# Shaping a helical minibinder against LptE

The target is the LPS-assembly lipoprotein LptE from Candidatus Paracaedibacteraceae, possibly a single domain of it: MNQLQRILILPILAYGLSSCGFSPMYCGDRSQTQAICLTVKGDGFFAYKFRRELEKQLAILPRLNNQEYKLAITLSETKAAATYAEDASITRSQITVHASYQLRHMDRAIGEFKNEVTTSYPVVATDEFITRNADQAAITRAAIALAEDVARDVNRLLRTDGKNP

The starting binder has 85 residues and three helices: MKEELKKLKEEFVKYLEEQVEEFKKDLKNQEPFKKIKEAYTKTHKLLEEFIKEVEDEELKDFGYEMQEDVTNEMVKALDKMLKLQ

A model of the two together, with the target as the first chain:
């Protein structure tokens, strides 16, 4: 029981470490891949999953030059009821995720894009596990699809910037 | 002071990892579905409360990673049970 009480107190103490105020910047391993520093602005599981998937996609991009690029992404998410039962309860939710991103080298903008993905999942009001699993799966699919779109755009921009005289 | 906070963070992370491993042990031991569902719900909620209370992005990422892991293991266990029965 003391273990549980210490756990509840620990988050309060960890809170003091967040006083810096800077947005995090993630830079991938640059030894064999293109140097891209990623900044993702967004909250929640979607943003976490999107960033993880995008990092994987960027990590397989071959190094085209010794330049370091910055990729800044702003995420947003909207959720809406998609279908209703006869008693007006929601039976499906629709999720649309948006990404607005810019690839830069130092002060120079290489390119700027927007993408979105829409997905849906069933809502089972009487079963929290089924609904939570469906929600996580839908968000995961959307995050992966969006990350693939972003990586494709980034790869195209890098090939143009790094190879065209 | 930063060293003391770092030590407490590490202890809490270790505790969360232990709770996730206990859930995985319940799955491996083929406990009754009701017990497994309750263990999953408890573990997932504990991680959710942790994510809600922390401000540190690294700690939030840890929490999300663990939530994803326990959900994936639960899905794998359910798929295995359905195919074997």
């Amino acid at each position: 029981m003391n273990q549980l009480q210490r756990i509840l107190i620990l988050p309060i103490l960890a809170y003091g470490l967040s006083s810096c105020g800077f947005s995090p910047m993630y830079c991938g391993d640059r030894s064999q891949t293109q140097a891209i520093c990623l900044t993702v602005k967004g909250d929640g599981f979607f943003a976490y999953k999107f960033r993880r998937e995008l990092e994987k996609q960027l990590a397989i991009l071959p190094r085209l030059n010794n330049q370091e690029y910055k990729l800044a992404i702003t995420l947003s998410e909207t959720k809406a009821a998609a279908t209703y039962a006869e008693d007006a309860s929601i039976t499906r939710s629709q999720i649309t995720v948006h990404a607005s991103y810019q690839l830069r080298h130092m002060d120079r903008a290489i390119g700027e894009f927007k993408n979105e993905v829409t997905t849906s999942y069933p809502v089972v009001a009487t079963d929290e596990f089924i609904t939570r699993n469906a929600d996580q799966a839908a968000i995961t699919r959307a995050a992966i699809a969006l990350a693939e779109d972003v990586a494709r755009d980034v790869n195209r921009l890098l090939r143009t910037d790094g190879k065209n005289p | 002071m930063k060293e003391e906070l770092k030590k407490l963070k590490e202890e809490f992370v270790k505790y969360l990892e232990e709770q996730v491993e206990e859930f995985k042990k319940d799955l491996k031991n083929q406990e009754p579905f009701k017990k497994i569902k309750e263990a999953y719900t408890k573990t997932h909620k504990l991680l959710e409360e942790f994510i809600k209370e922390v401000e540190d992005e690294e700690l939030k990422d840890f929490g999300y990673e663990m939530q994803e892991d326990v959900t994936n293991e639960m899905v794998k266990a359910l798929d295995k049970m359905l195919k074997l029965q």

The site includes a target stretch from D127 to Q136 and a patch around target F45, Y48, K49 and R51. At the start, the binder's helices 2 and 3 both meet the first region, and helix 3 also lies across the second. Every structure and binding effect here is a model prediction, and experiments might show something different.

Each round mutates the best design so far and is compared with it. Mutations always refer to the binder.

## Helix 2 and the neighbouring face of helix 3

Round 1 pairs E53→F with E65→N, and this form is predicted to grip the target about as tightly as the starting design. The new phenylalanine in helix 2 reaches target P11, A14 and Y15, where glutamate had no lasting partner. Position 65 in helix 3 only grazes target Y48 and R52 either way. The added hydrophobic contact brings no net benefit, and the pair is dropped.

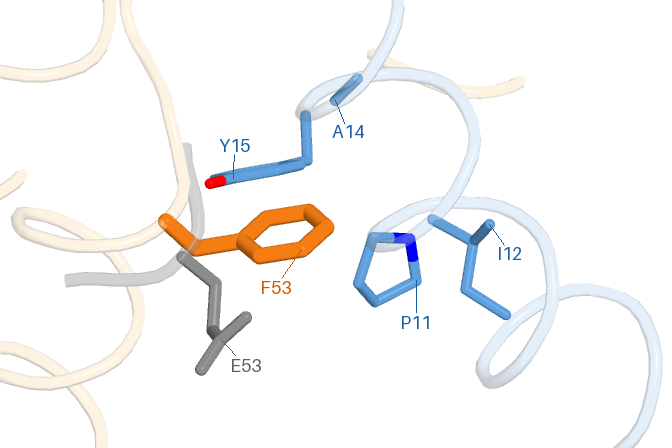
E53→F beside target P11, I12, A14 and Y15, with the old side chain gray, the new one orange and target residues blue. These views use one predicted model apiece and draw its polar contacts as dashes; only those that persist from model to model count as bonds in the text.

Round 2 combines L59→I and M74→Y in helix 3, giving what is modelled as an equally effective binder. Position 59 stays clear of the target, while tyrosine rests against target F129 as methionine did. Either bulky side chain seems able to cover that ring. The starting design stays.

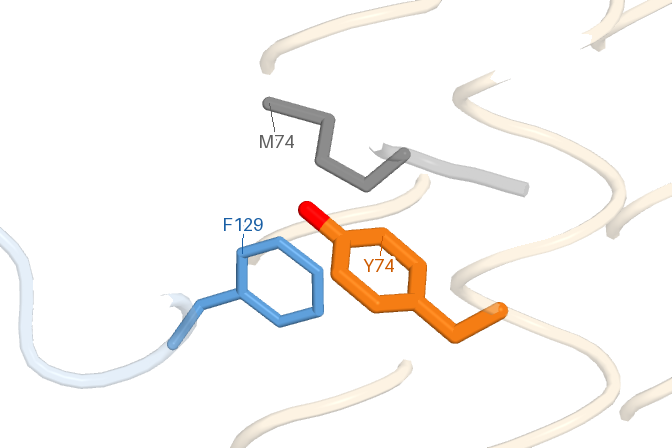
M74→Y beside target F129, with the old binder laid onto the new pose.

Round 3 tests H44→Y alone, for a predicted gain in affinity. Both rings lie against target R132 from helix 2, but tyrosine's is larger and may stack better with arginine's flat, charged end. The binder also moves a little, bringing its E57 against target F22. Y44 is carried forward.

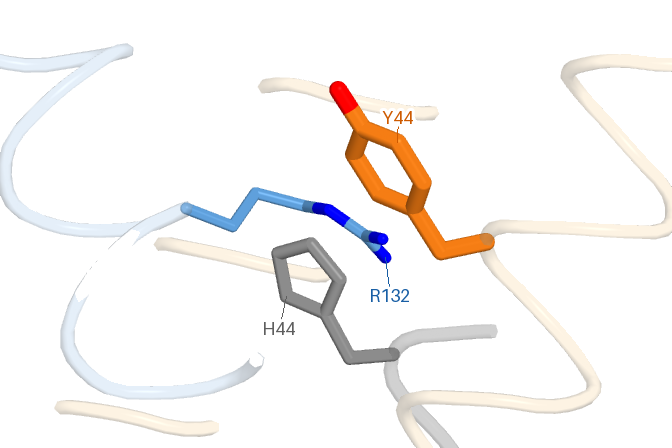
H44→Y beside target R132, with the old binder overlaid on the new pose.

Round 4 makes K42→V and E68→R, which, per the model, probably lower affinity sharply. K42 in helix 2 had no regular partner, but E68 in helix 3 lay against target F45 and formed salt bridges with target K49 and R52. The variant cannot be placed reliably, so its contacts are unknown. Putting a positive charge beside those basic residues is the likely problem, though the mutations are not separated. Both are discarded.

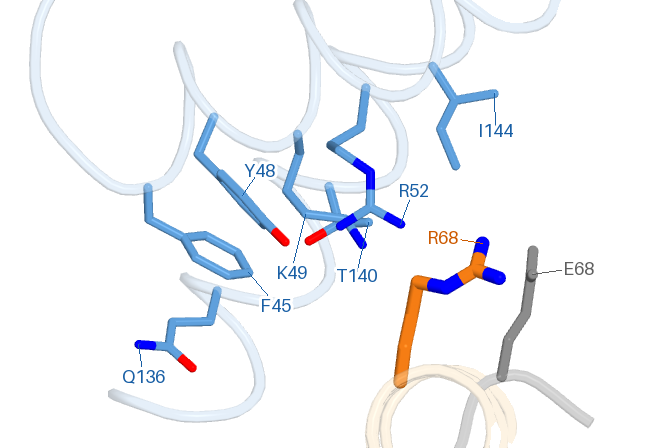
E68→R with target F45, Y48, K49, R52 and Q136.

Round 5 introduces L8→Y and L46→W, and the computed verdict for binding is little change. The tyrosine in helix 1 just brushes target I7. In helix 2, position 46 exchanges target L8 for target P11, apparently trading one hydrophobic contact for another. Neither is kept.

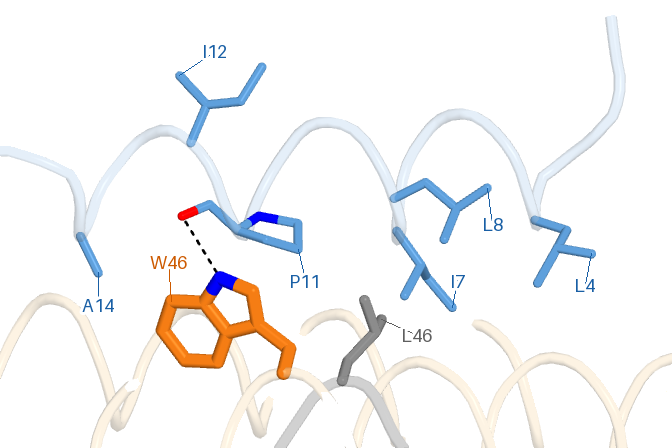
L46→W near target L4, I7, L8, P11, I12 and A14.

Round 6 brings Y40→W and V75→A, a form predicted to hold the target more tightly. Tyrosine in helix 2 touched target F129 and R132, and the broader tryptophan extends to target E128 as well. In helix 3, valine sat against target N133, whereas alanine only skims it and F129. The binder adopts a different pose, perhaps because one side chain grows as the other shrinks. Neither can take sole credit, and both join Y44.

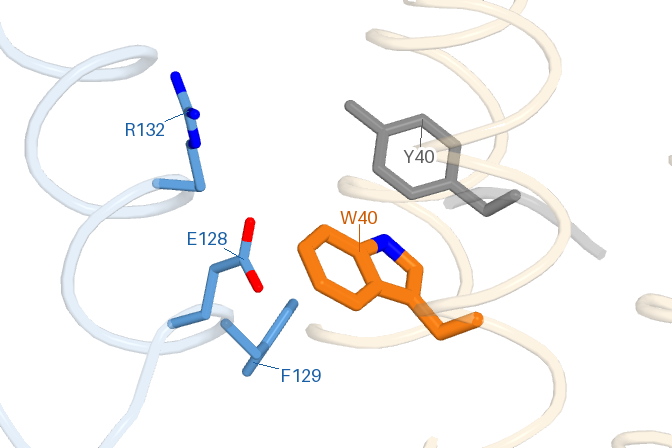
Y40→W with target E128, F129 and R132, the old binder laid onto the new pose.

## Helix 1 and the middle of helix 3

Round 7 applies K25→I and D61→E, yielding a much weaker predicted binder than the best design so far. Position 25 in helix 1 is away from the target. At 61 in helix 3, glutamate still meets target Y48 but loses aspartate's salt bridge to target R51, and binder E57 loses its own bridge to R51. The longer acid may misplace the charge, although K25→I could contribute too. The pair is set aside.

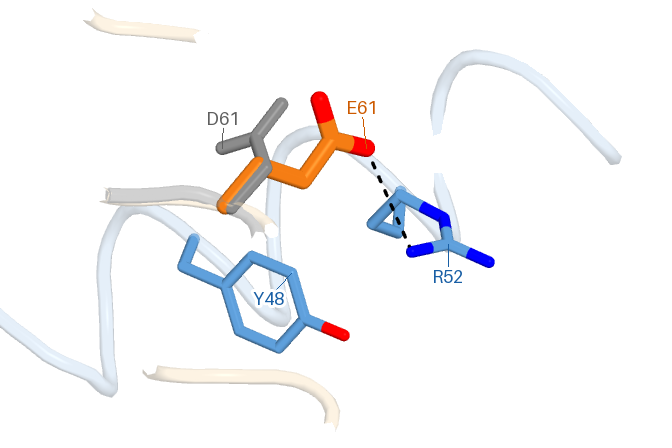
D61→E with target Y48 and R52, the old binder overlaid on the new pose.

Round 8 tries E18→L and K25→R in helix 1, for a computed loss in affinity. E18 had a faint contact with target R6, and neither new residue engages the target. Farther off, some contacts form while others lapse, including binder W40 with target E128. These changes offer no clear cause, and neither mutation stays.

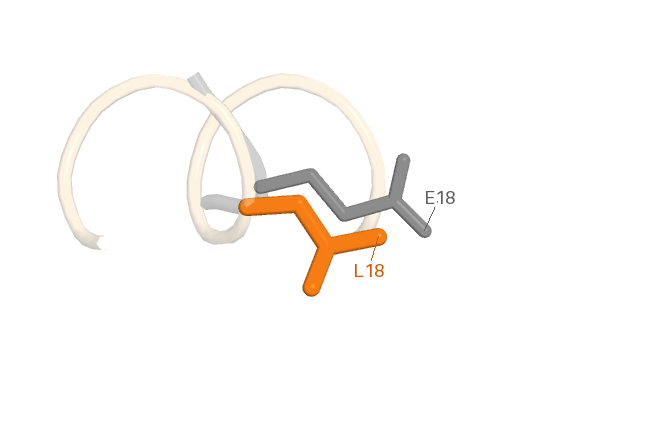
E18→L, with the old binder laid onto the new pose and no target residue close enough to draw.

Round 9 joins E17→F to M74→A, and the model suggests this reduces affinity. Position 17 in helix 1 makes no contact before or after. Alanine still reaches target F129 but presumably covers less of it than methionine or tyrosine. Binder E48 also loses a salt bridge to target R132. The blame cannot be divided, and both are dropped.

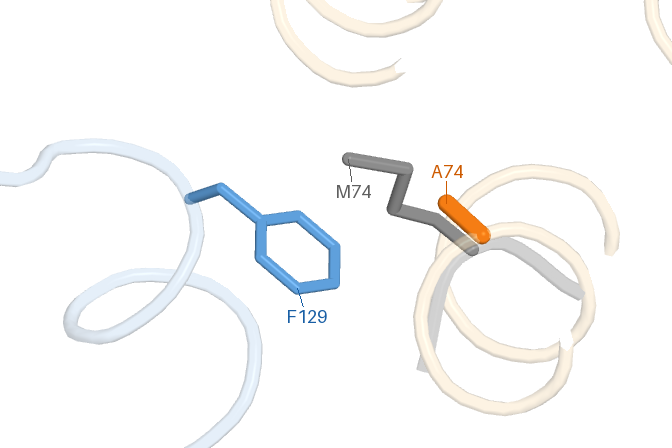
M74→A beside target F129, with the old binder overlaid on the new pose.

Round 10 introduces K25→S alone, and the predicted result is impaired binding. Neither side chain touches the target, yet the binder moves, separating its E68 from target Q136 and its T71 from target N133 as other contacts form. Every variant replacing K25 has fared worse, which suggests an indirect role that the contacts do not explain. Lysine stays.

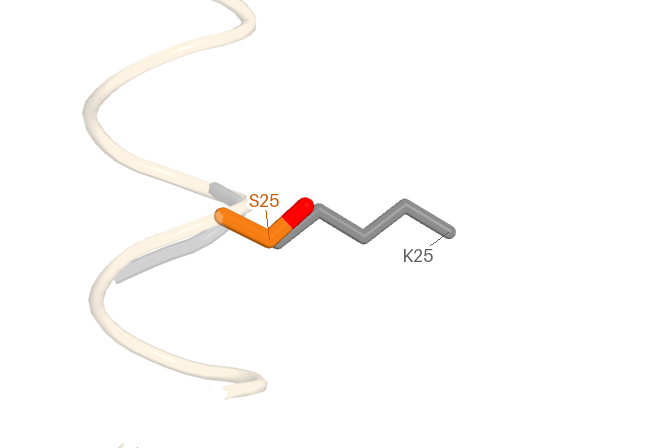
K25→S, with the old binder laid onto the new pose and no target residue near enough to show.

Round 11 makes T71→E, and this form is expected to grip the target far less tightly. Threonine in helix 3 nestled among target F129, N133 and Q136, while glutamate keeps only Q136. A long, charged side chain probably fits poorly in this snug, uncharged spot. T71 is retained.

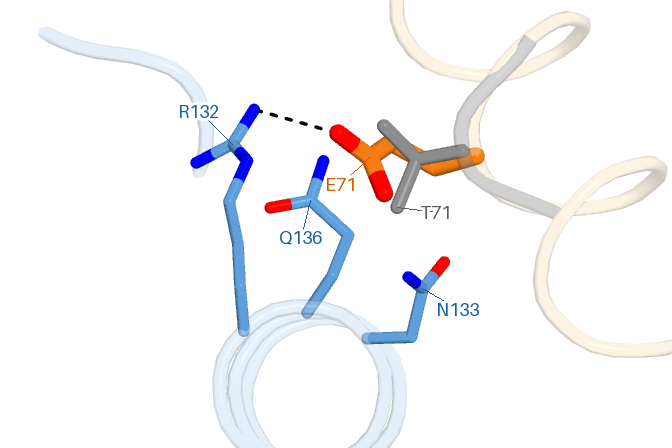
T71→E with target R132, N133 and Q136, the old binder overlaid on the new pose.

Round 12 tests E65→K, which is modelled as a weaker binder. Both residues only brush target Y48. Since neutral asparagine was tolerated in round 1, alongside another mutation, the trouble may be adding positive charge near target R52 more than removing the acid. E65 stays.

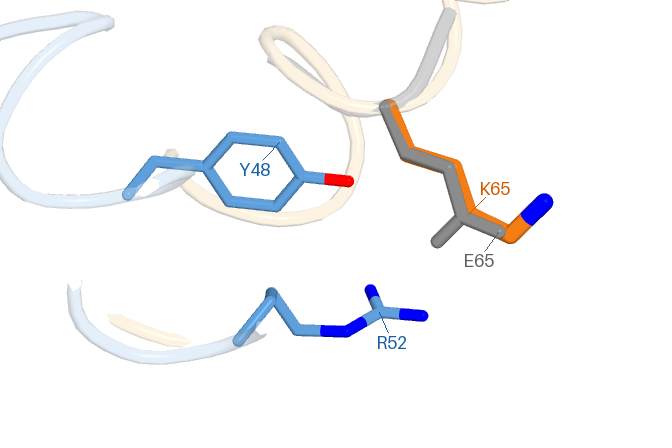
E65→K with target Y48 and R52, the old binder laid onto the new pose.

## Helix 2 near target E128 and helix 3 near target S23

Round 13 combines F33→W and E48→R in helix 2, for a large predicted gain in affinity. Position 33 has no consistent target partner with either ring. Position 48 switches its salt bridge from target R132 to target E128. Meanwhile binder K45 gives up its own bridge to E128 and leaves the like charge of R132, and binder M1 meets target Y15. A better arrangement of charges is plausible, but W33 could also help from within the binder. Both are carried forward.

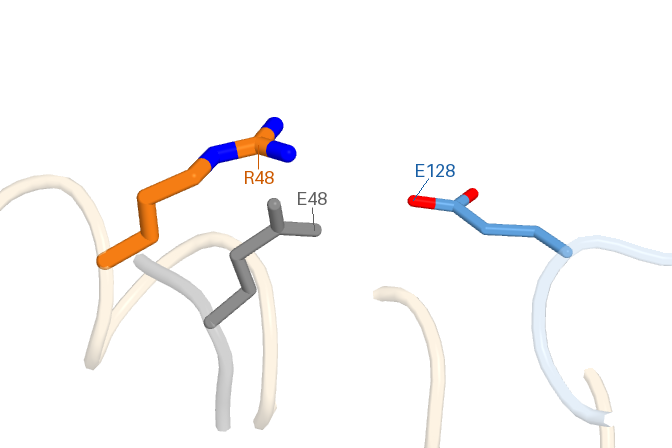
E48→R beside target E128, with the old binder overlaid on the new pose.

Round 14 pairs K52→Q with E57→L, which the model expects to lower affinity. Position 52 in helix 2 remains out of contact. Position 57, early in helix 3, moves from target S23 to target R51, with which leucine cannot form a salt bridge. Binder F12 and V54 find hydrophobic partners, but binder M1 leaves target Y15. The pair is not kept.

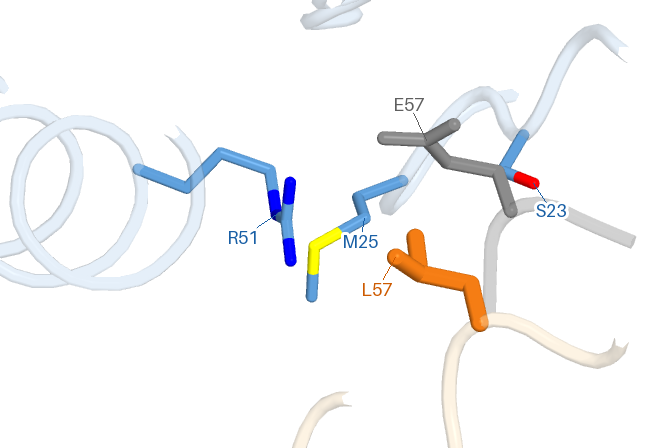
E57→L with target S23, M25 and R51.

Round 15 introduces K45→R with E57→L, and the computed verdict is poorer binding. R45 gains a salt bridge to target E128, while L57 only grazes target S23. Binder F12 again gains contacts, but binder L78 loses target F129 and binder M1 loses target Y15. A new salt bridge does not guarantee a net gain, and both mutations are dropped.

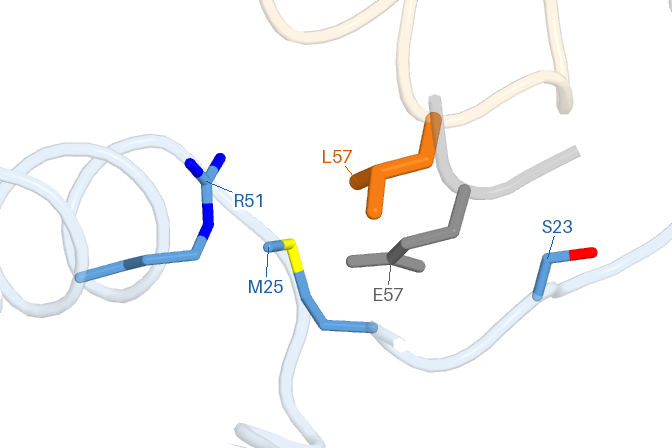
E57→L, from the variant with K45→R, near target S23, M25 and R51.

Round 16 makes T41→S in helix 2, a form predicted to bind about as tightly as the best design so far. Threonine lightly touched target E128, and serine hydrogen-bonds to it. Such a bond may merely replace one with water. T41 stays.

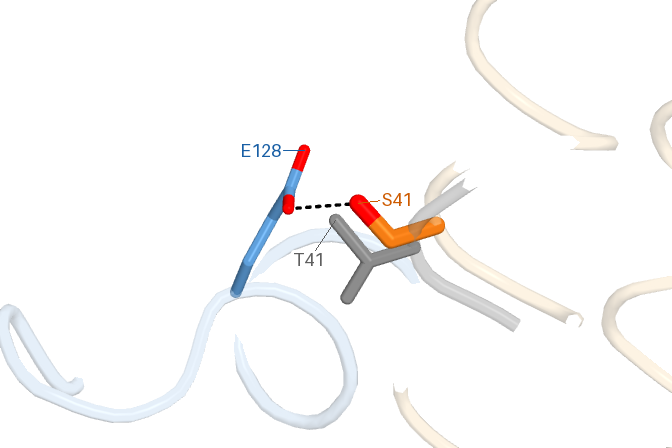
T41→S beside target E128.

Round 17 combines I51→A with E57→L, giving a binder modelled as about equally effective. Position 51 in helix 2 is out of contact either way. Leucine now touches both target S23 and R51, and binder K60 forms a salt bridge with target D43. Leucine at 57 can therefore be tolerated in some company, and may not by itself explain rounds 14 and 15. The pair is not adopted.

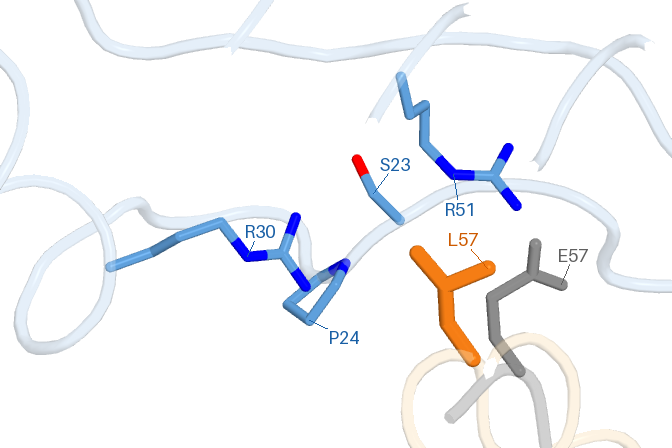
E57→L, from the variant with I51→A, near target S23, P24, R30 and R51.

Round 18 tries Y15→R and E57→D, for a predicted loss in affinity. Binder Y15 in helix 1 skimmed target M1, a contact arginine lacks, and the shorter aspartate no longer reaches target S23. Binder T71 also slips off target F129. Lost reach may matter, but neither mutation is isolated, and neither is kept.

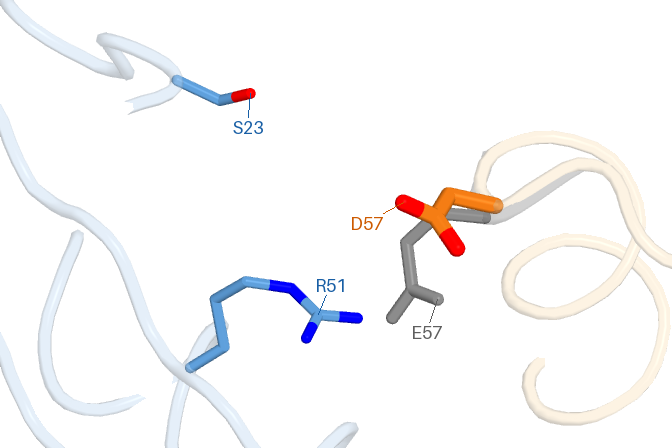
E57→D with target S23 and R51.

## What LptE wants from a binder

The best design overall comes from round 13 and carries F33→W, Y40→W, H44→Y, E48→R and V75→A. It is predicted to bind far better than the start, with a confidently modelled interface.

Its sequence is: MKEELKKLKEEFVKYLEEQVEEFKKDLKNQEPWKKIKEAWTKTYKLLREFIKEVEDEELKDFGYEMQEDVTNEMAKALDKMLKLQ

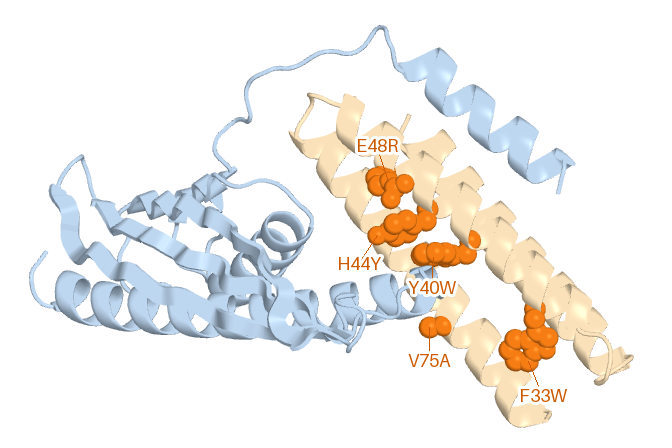
The whole final complex, with the target pale blue, the binder pale orange and side chains that differ from the start as orange spheres.

Around target E128, F129 and R132, the predictions favor large aromatics at binder positions 40 and 44, with arginine at 48 to pair with E128. Only Y44 is supported in isolation, since W40 arrives with A75 and R48 with W33. Target F129 is also covered by binder L78 and by position 74, where methionine or tyrosine appears suitable. Compact threonine is favored at 71, beside target N133 and Q136.

At the other patch, binder Y64 lies across target G44, F45 and Y48, though it is never varied. The predictions favor acids on either side of it, with binder D61 facing target R51 and binder E68 facing target K49.

They argue against positive charge at binder positions 65 and 68, glutamate at 61 or 71, and replacing K25, though the evidence at 61 and 68 comes from paired mutations. Variants that add hydrophobic contacts toward the target's N-terminal helix bring no predicted gain in these rounds, so the modelled preference is for good fit and matched charges at the main patches.